Antibody variants against ribonuclease P protein component 4

The starting design is an antibody Fv with these sequences: VH: EVQLVQSGAEVKKPGASVKVSCKASGYGFLNFMMHWVRQAPGQGLEWIGGIPGINGRTFYRRKFQGRVTMTADTSTSTVYMELSSLRSEDTAVYYCARNERFRGTLGYWGQGTLVTVSS VL: DVQVTQSPSSLSASVGDRVTITCRSSESLDEDDGDKYLSWYLHKPGKAPQLLIYEASTRASGVPDRFSGSGSGTDFTLTISSLQPEDFATYYCQQAKVGILTFGQGTKVEIK

Its target is ribonuclease P protein component 4 from Methanocorpusculum labreanum: MAKAEKGVSAKKIAQERVDILFERAKEARDEPELSARYVSLAREMAMKQRVRLAHYHRRSFCPSCHAYFIPGTNLRVRIQHGKIIYTCGICGAVTRIPLNKKTESR

The two are predicted to dock like this:
């Protein structure tokens, strides 16, 4: 029982910490500096530990300025030509997300 | 009313550094980026870089990487741009400018700061 | 990086003339949502630059009707339909599609 945990702990711990940091960013949405700091920390941890961010985490912040998105406040969402278009209200960065009914499974 | 007020003119010798300030008012500082743009005599507008108020994550034009440092002080709504290892070709008017909401268009500009680099 | 190039670099015109300045981008500035990430500025010595046009064709607040912008993809145009004495200045196009800003080299408009 105890021996089985040694081989998986580093990457699993990093994933759990990334998830916690994104949850704290969401909880801190009324404090935008703190929320953006949590996103930056999560990205740094994922990069150092070679943990891929889940798509729903990647969609929750601006890839340029790292602000946590609050739709209608600092995120504009449009749907055009089979794509979802995210525009950051702070820096103006644009992200294109294909509309694909089967994108997340598998 | 949006206002961007910059620090006064500077005269520097080659090899020195200069730090220009831009104090913002009339808007939510954390909701925008501040950009720095310069114009040397006889030259066009040149983007130097930008810094969002929210987290200080700087973006620099490659030409200035290693010589420029931008910082933001959210408590005073002030952005600073420091340019080091000055050369005569750094003589220019330096502007801060704020982007428009949801676009990289620069709708509001500071009055400009003349930096003169001469021996 | 996305580069933008203006043409001509300078021109001379008389009051009342129609003036056309072009801006060409190294890649398309169109977005699937219909937005075009191209802006135009006016700059006079001793003054801050002034935004004229954004999204290729939308006039900024307070900009006279004689200024118009058009174009799509990689080719954009600023037109001054009837040049006024206050319009001699240097004009810049600017792109912001990828989160960094790039200005054209400028077009100096001189009145004869």
């Amino acid at each position: 029982m105890a021996k089985a945990e040694k081989g998986v702990s580093a990457k699993k711990i990093a994933q759990e910490r990334v998830d916690i940091l994104f949850e704290r960013a969401k909880e801190a949405r009324d404090e935008p500096e703190l929320s953006a700091r949590y996103v930056s920390l999560a990205r740094e941890m994922a990069m150092k530990q070679r943990v891929r961010l889940a798509h729903y985490h990647r969609r929750s912040f601006c890839p340029s300025c790292h602000a946590y998105f609050i739709p209608g406040t600092n995120l504009r969402v449009r749907i055009q030509h089979g794509k979802i278009i995210y525009t950051c209200g702070i820096c103006g960065a644009v992200t294109r997300i294909p509309l694909n009914k089967k994108t997340e499974s598998r | 009313e949006v206002q961007l007020v910059q620090s006064g003119a500077e005269v520097k010798k080659p090899g020195a550094s200069v730090k220009v300030s831009c104090k913002a008012s009339g808007y939510g500082f954390l909701n925008f980026m501040m950009h720095w743009v310069r114009q040397a005599p006889g030259q066009g507008l040149e983007w130097i870089g930008g810094i969002p108020g929210i987290n200080g994550r700087t973006f620099y034009r490659r030409k200035f990487q290693g010589r420029v440092t931008m910082t933001a002080d959210t408590s005073t709504s002030t952005v600073y741009m420091e340019l080091s290892s000055l050369r005569s070709e750094d003589t220019a008017v330096y502007y801060c400018a704020r982007n428009e909401r949801f676009r990289g268009t620069l709708g509001y500009w500071g009055q400009g700061t003349l930096v003169t680099v001469s021996s | 990086d996305v580069q933008v190039t203006q043409s001509p670099s300078s021109l001379s015109a008389s009051v009342g003339d129609r003036v056309t300045i072009t801006c060409r981008s190294s890649e398309s500035l169109d977005e699937d949502d219909g937005d075009k990430y191209l802006s135009w500025y006016l700059h006079k010595p001793g003054k801050a630059p002034q935004l004229l046009i954004y999204e290729a064709s939308t006039r900024a607040s307070g900009v006279p009707d004689r200024f118009s912008g058009s174009g799509s993809g990689t080719d954009f145009t600023l037109t001054i339909s009837s040049l006024q004495p206050e319009d001699f200045a240097t004009y810049y196009c600017q792109q912001a599609k990828v989160g960094i800003l790039t200005f054209g080299q400028g077009t100096k408009v001189e009145i004869k």

Antibody residues carry H: (heavy) or L: (light) and are numbered sequentially along each chain; target residues have no prefix. In heavy CDR3, H:F102 lies across N74 to R76 and T87 to G89. Heavy CDR1 and CDR2 reach P32, E33 and the loops around C65 and C91, while acidic light CDR1 faces R76, R78, K83 and R96. All structures and outcomes here come from computation, not experiment. Each variant is built on the template, the best design so far.

1. Problem: What do H:F32W, H:R101N and L:D35Y do together? Solution: The variant ranks lower. In the template, H:F32 grazes I90, H:R101 hydrogen-bonds to the T73 backbone, and L:D35 forms salt bridges with R76 and R78. Losing those polar contacts could matter, but the variant cannot be placed reliably, and no single edit can be blamed.

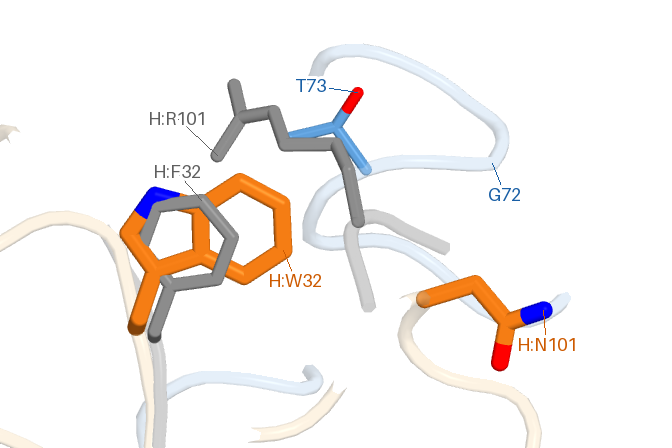
H:R101N and H:F32W near G72 and T73, with the old binder laid onto the new pose, old side chains gray, new ones orange and target residues blue. In every panel, a dashed line is a polar contact in that particular model; only those that persist from model to model count as bonds in the text.

2. Problem: How does L:E31D in light CDR1 fare? Solution: It comes out slightly behind in the prediction. The glutamate rests on V94 and pairs with R96. Aspartate keeps the charge but may lack the reach in this template, although its position is uncertain.

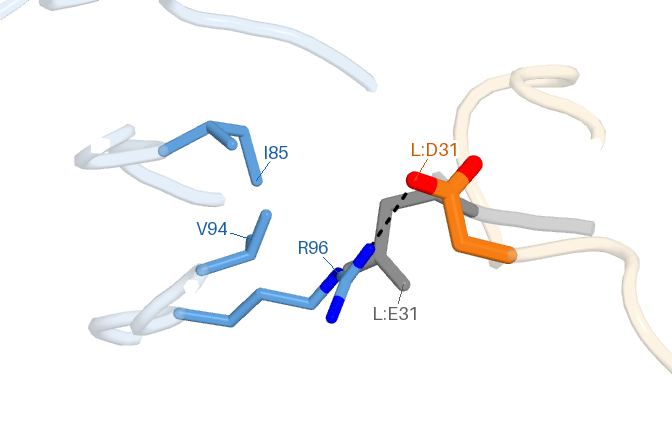
L:E31D with I85, V94 and R96.

3. Problem: What follows from H:L30E, H:R57H and H:F102I, one in each heavy CDR? Solution: The combination ranks lower. Originally H:L30 touches E33, H:R57 hydrogen-bonds to the S64 backbone, and H:F102 covers its broad patch. No dependable pose emerges, so repulsion from E33 and loss of the flat ring are only possible explanations.

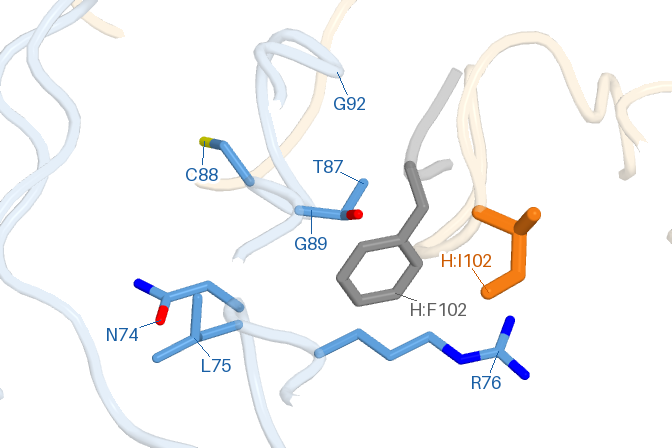
H:F102I with N74 to R76 and T87 to G89.

4. Problem: Where do H:P52V and L:D32E leave the design? Solution: It comes out ahead in the prediction and becomes the template. In heavy CDR2, valine only brushes C65 and I90, as proline did. L:E32 keeps the K83 salt bridge, gives up a backbone hydrogen bond to H81, and now packs and pairs with R96. The longer acid plausibly suits the gap between these basic residues, though neither edit is tested alone.

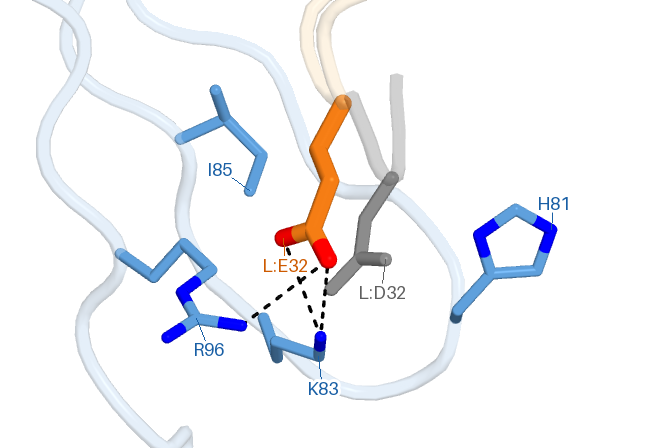
L:D32E with H81, K83, I85 and R96.

5. Problem: What does H:F102Y change? Solution: The ranking holds about level, and the template stays. Tyrosine covers the same residues, L75, R76 and T87 to G89, though the backbone hydrogen bond with G89 is absent. The added hydroxyl appears to offer little.

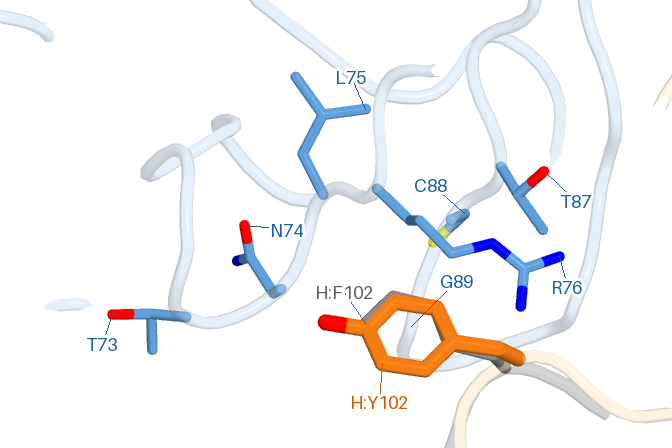
H:F102Y with T73 to R76 and T87 to G89.

6. Problem: How do H:G53P, L:D35N and L:V98D compare with the template? Solution: Together they rank lower. Neutral L:N35 replaces salt bridges to R76 and R78 with a hydrogen bond to R76. Neither H:P53 nor L:D98 makes lasting contact, and some heavy-chain packing on E33 and I90 disappears. Lost charge pairing or a proline-stiffened CDR2 could contribute.

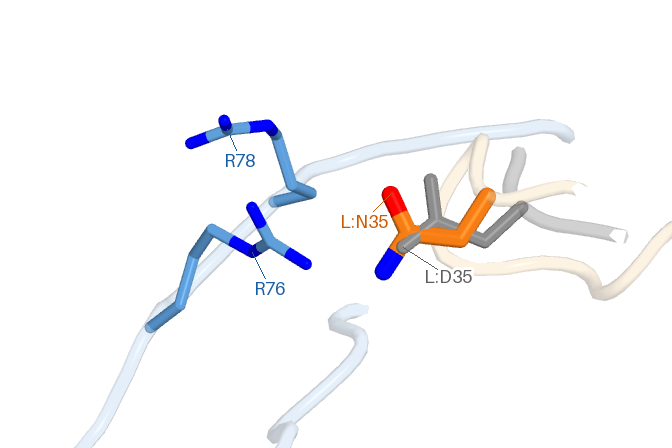
L:D35N with R76 and R78.

7. Problem: What is the effect of H:R103N in heavy CDR3? Solution: The variant ranks about the same and is set aside. Arginine puts a positive charge near R76, whereas asparagine just skims C91 and G92. That apparent repulsion seems to cost little.

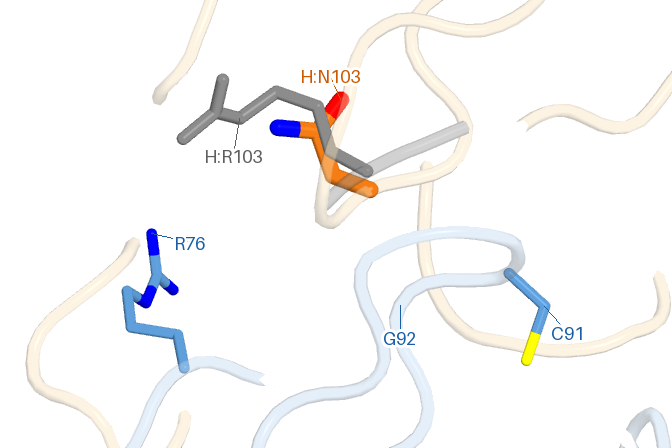
H:R103N with R76, C91 and G92.

8. Problem: What happens when H:R101K accompanies H:F102Y? Solution: The prediction is essentially unchanged, so the template stands. Lysine preserves the hydrogen bond to the T73 backbone and adds contact with G89, while tyrosine retains the ring's packing and the G89 backbone bond. Both behave as conservative replacements.

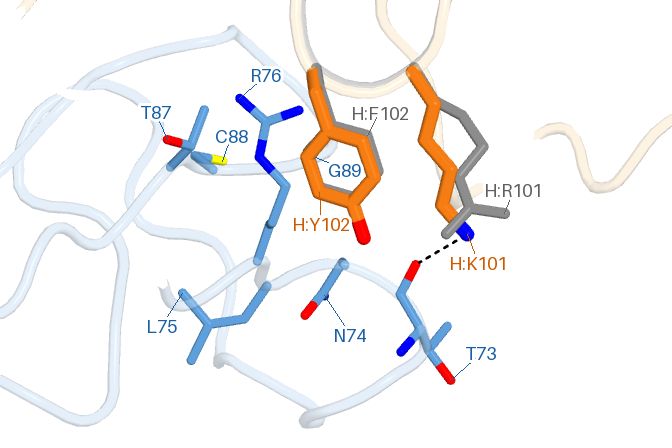
H:R101K and H:F102Y with T73 to R76 and T87 to G89.

9. Problem: How does the set H:I54V, H:R101K and H:F102Y perform? Solution: It ranks far higher, and all three edits enter the template. In CDR2, H:I54 touches P32, E33 and A36; valine touches only P32. H:K101 and H:Y102 maintain the earlier contacts. Only H:I54V separates this from variant 8, so it accounts for the gain in this background. A smaller branched side chain may fit the helix more easily, but the contacts do not explain so large a change.

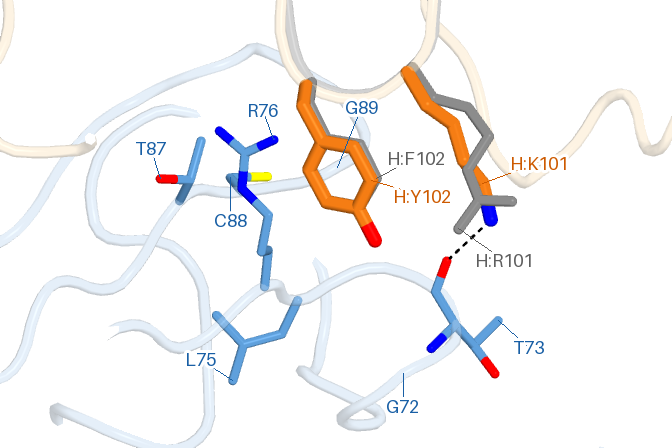
H:R101K and H:F102Y with T73, L75, R76 and T87 to G89.

10. Problem: What does H:G104R do in heavy CDR3? Solution: The variant comes out ahead in the prediction and is carried forward. Glycine has no persistent contact, whereas arginine lies against G92 and A93, probably covering unused surface. Elsewhere, H:M33 gains a backbone hydrogen bond with I90, and the charge of H:R103 no longer sits near R76.

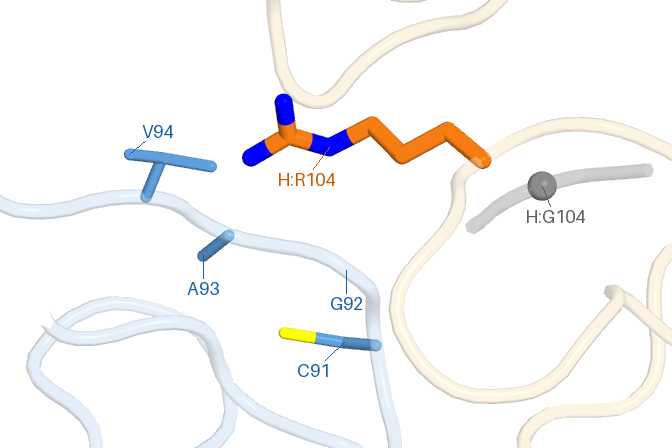
H:G104R with C91 to V94.

11. Problem: What comes of H:R104Y, L:E32L and L:D33F? Solution: This variant ranks lower. H:Y104 keeps the G92 and A93 contacts, adding C91 and a hydrogen bond to the A93 backbone. L:L32 and L:F33 pack around Q80, but their predecessors' salt bridges to K83 and R96 vanish, as do the links from L:D35 and L:Y37 to R96. Hydrophobic packing seems a poor substitute for charge pairing on this basic patch.

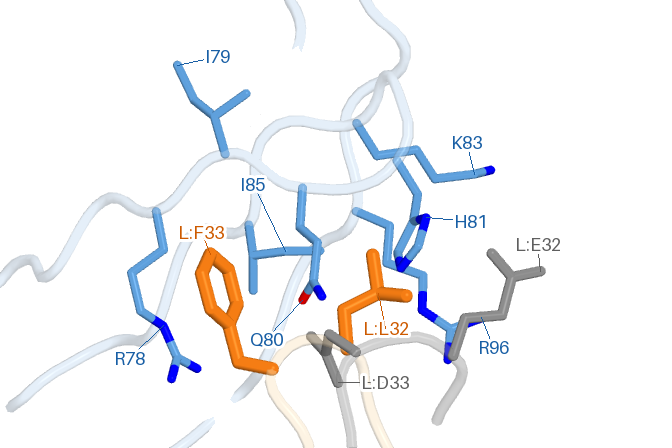
L:E32L and L:D33F with R78 to H81, K83 and R96.

12. Problem: Where do H:F32W, H:Y102T and H:R103L place the design? Solution: It comes out far behind in the prediction. H:F32 and H:R103 make only glancing contacts in the template, while H:Y102 spans L75, R76 and T87 to G89. Removing that ring is a likely cause, but the new pose is unreliable, and H:F32W also appears in the lower-ranked variant 1.

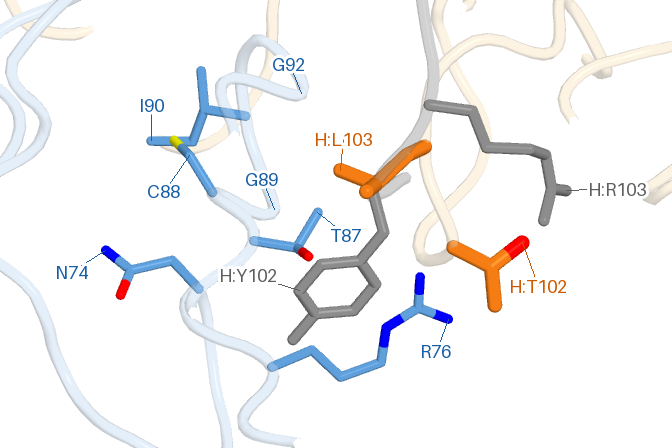
H:Y102T and H:R103L with N74, R76 and T87 to I90.

13. Problem: How does pairing H:N31F with H:Y102L turn out? Solution: The pair ranks far lower. In CDR1, H:N31 grazes G89 and I90, whereas phenylalanine settles against P32 and T73. H:L102 makes a backbone hydrogen bond with G89 but loses L75 and C88. This again suggests that the patch prefers a ring, though H:N31F may share responsibility.

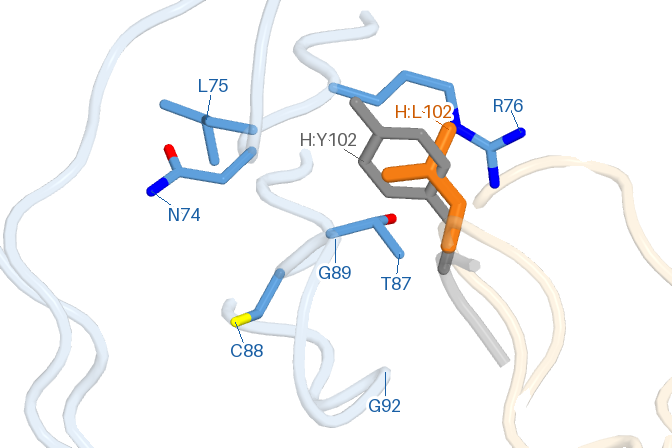
H:Y102L with N74 to R76 and T87 to G89.

14. Problem: What results from L:Y37E in light CDR1? Solution: It roughly ties with the template and is not kept. Tyrosine hydrogen-bonds to R96; glutamate finds no stable partner, and the L:D35 salt bridge to R96 also goes. These particular links appear dispensable.

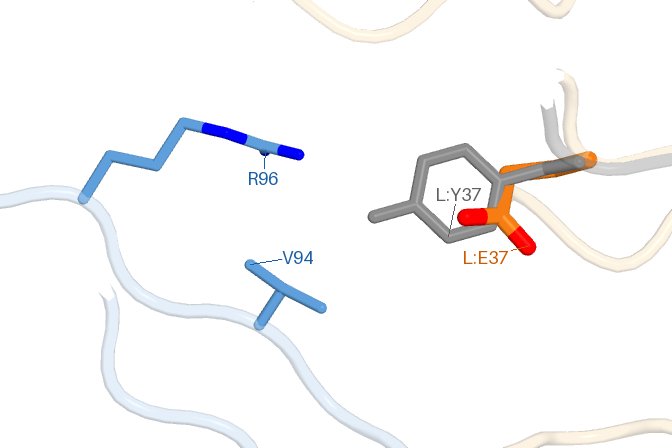
L:Y37E with V94 and R96.

15. Problem: What do L:E31D, L:D35N and L:G99L do together? Solution: The variant ranks slightly higher and becomes the template. L:D31 keeps the packing and salt bridge with R96, L:N35 loses its bridge, and L:L99 in light CDR3 newly brushes S64. L:D33 gains a salt bridge with K83, which may compensate. L:E31D and L:D35N both appear earlier in lower-ranked variants, so their effects may depend on context, and no edit earns sole credit.

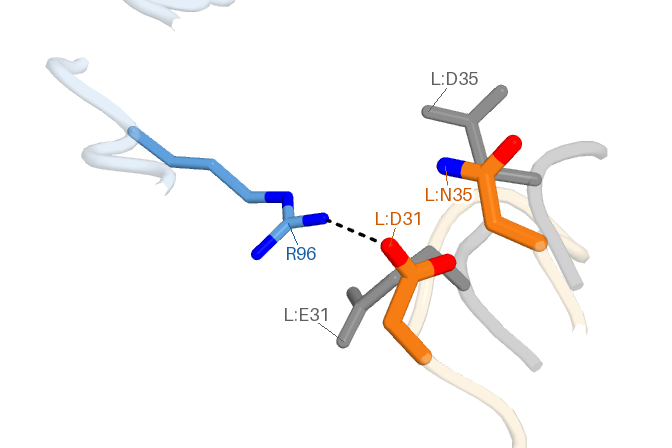
L:E31D and L:D35N with R96.

Variant 15 is the best design overall, ranking far higher than the start, with a confidently predicted interface. It carries H:P52V, H:I54V, H:R101K, H:F102Y, H:G104R, L:E31D, L:D32E, L:D35N and L:G99L.

Its sequences are: VH: EVQLVQSGAEVKKPGASVKVSCKASGYGFLNFMMHWVRQAPGQGLEWIGGIVGVNGRTFYRRKFQGRVTMTADTSTSTVYMELSSLRSEDTAVYYCARNEKYRRTLGYWGQGTLVTVSS VL: DVQVTQSPSSLSASVGDRVTITCRSSESLDDEDGNKYLSWYLHKPGKAPQLLIYEASTRASGVPDRFSGSGSGTDFTLTISSLQPEDFATYYCQQAKVLILTFGQGTKVEIK

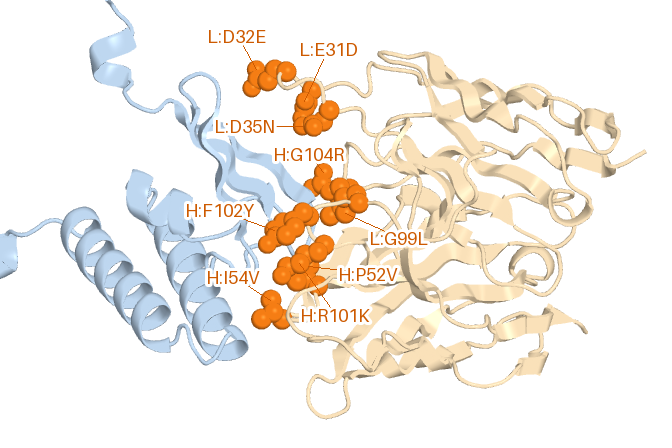
The whole final complex, with the target pale blue, the binder pale orange and side chains that differ from the start as orange spheres.

The predictions favor a heavy CDR3 with an aromatic ring at H:102, either phenylalanine or tyrosine, spread over L75, R76 and T87 to G89. Beside it, they favor arginine or lysine at H:101 to reach the T73 backbone, and arginine over glycine at H:104, against C91 and G92. In CDR2, valine is preferred to isoleucine at H:54 near P32, while H:N55 and H:R57 supply hydrogen bonds to the C65 and S64 backbone. On the light chain, the favored arrangement is a run of acids at L:31 to L:33 facing K83 and R96.

The predictions argue against non-aromatic residues at H:102, hydrophobic replacements at L:32 and L:33, and tryptophan at H:32, although each warning rests on variants with several edits.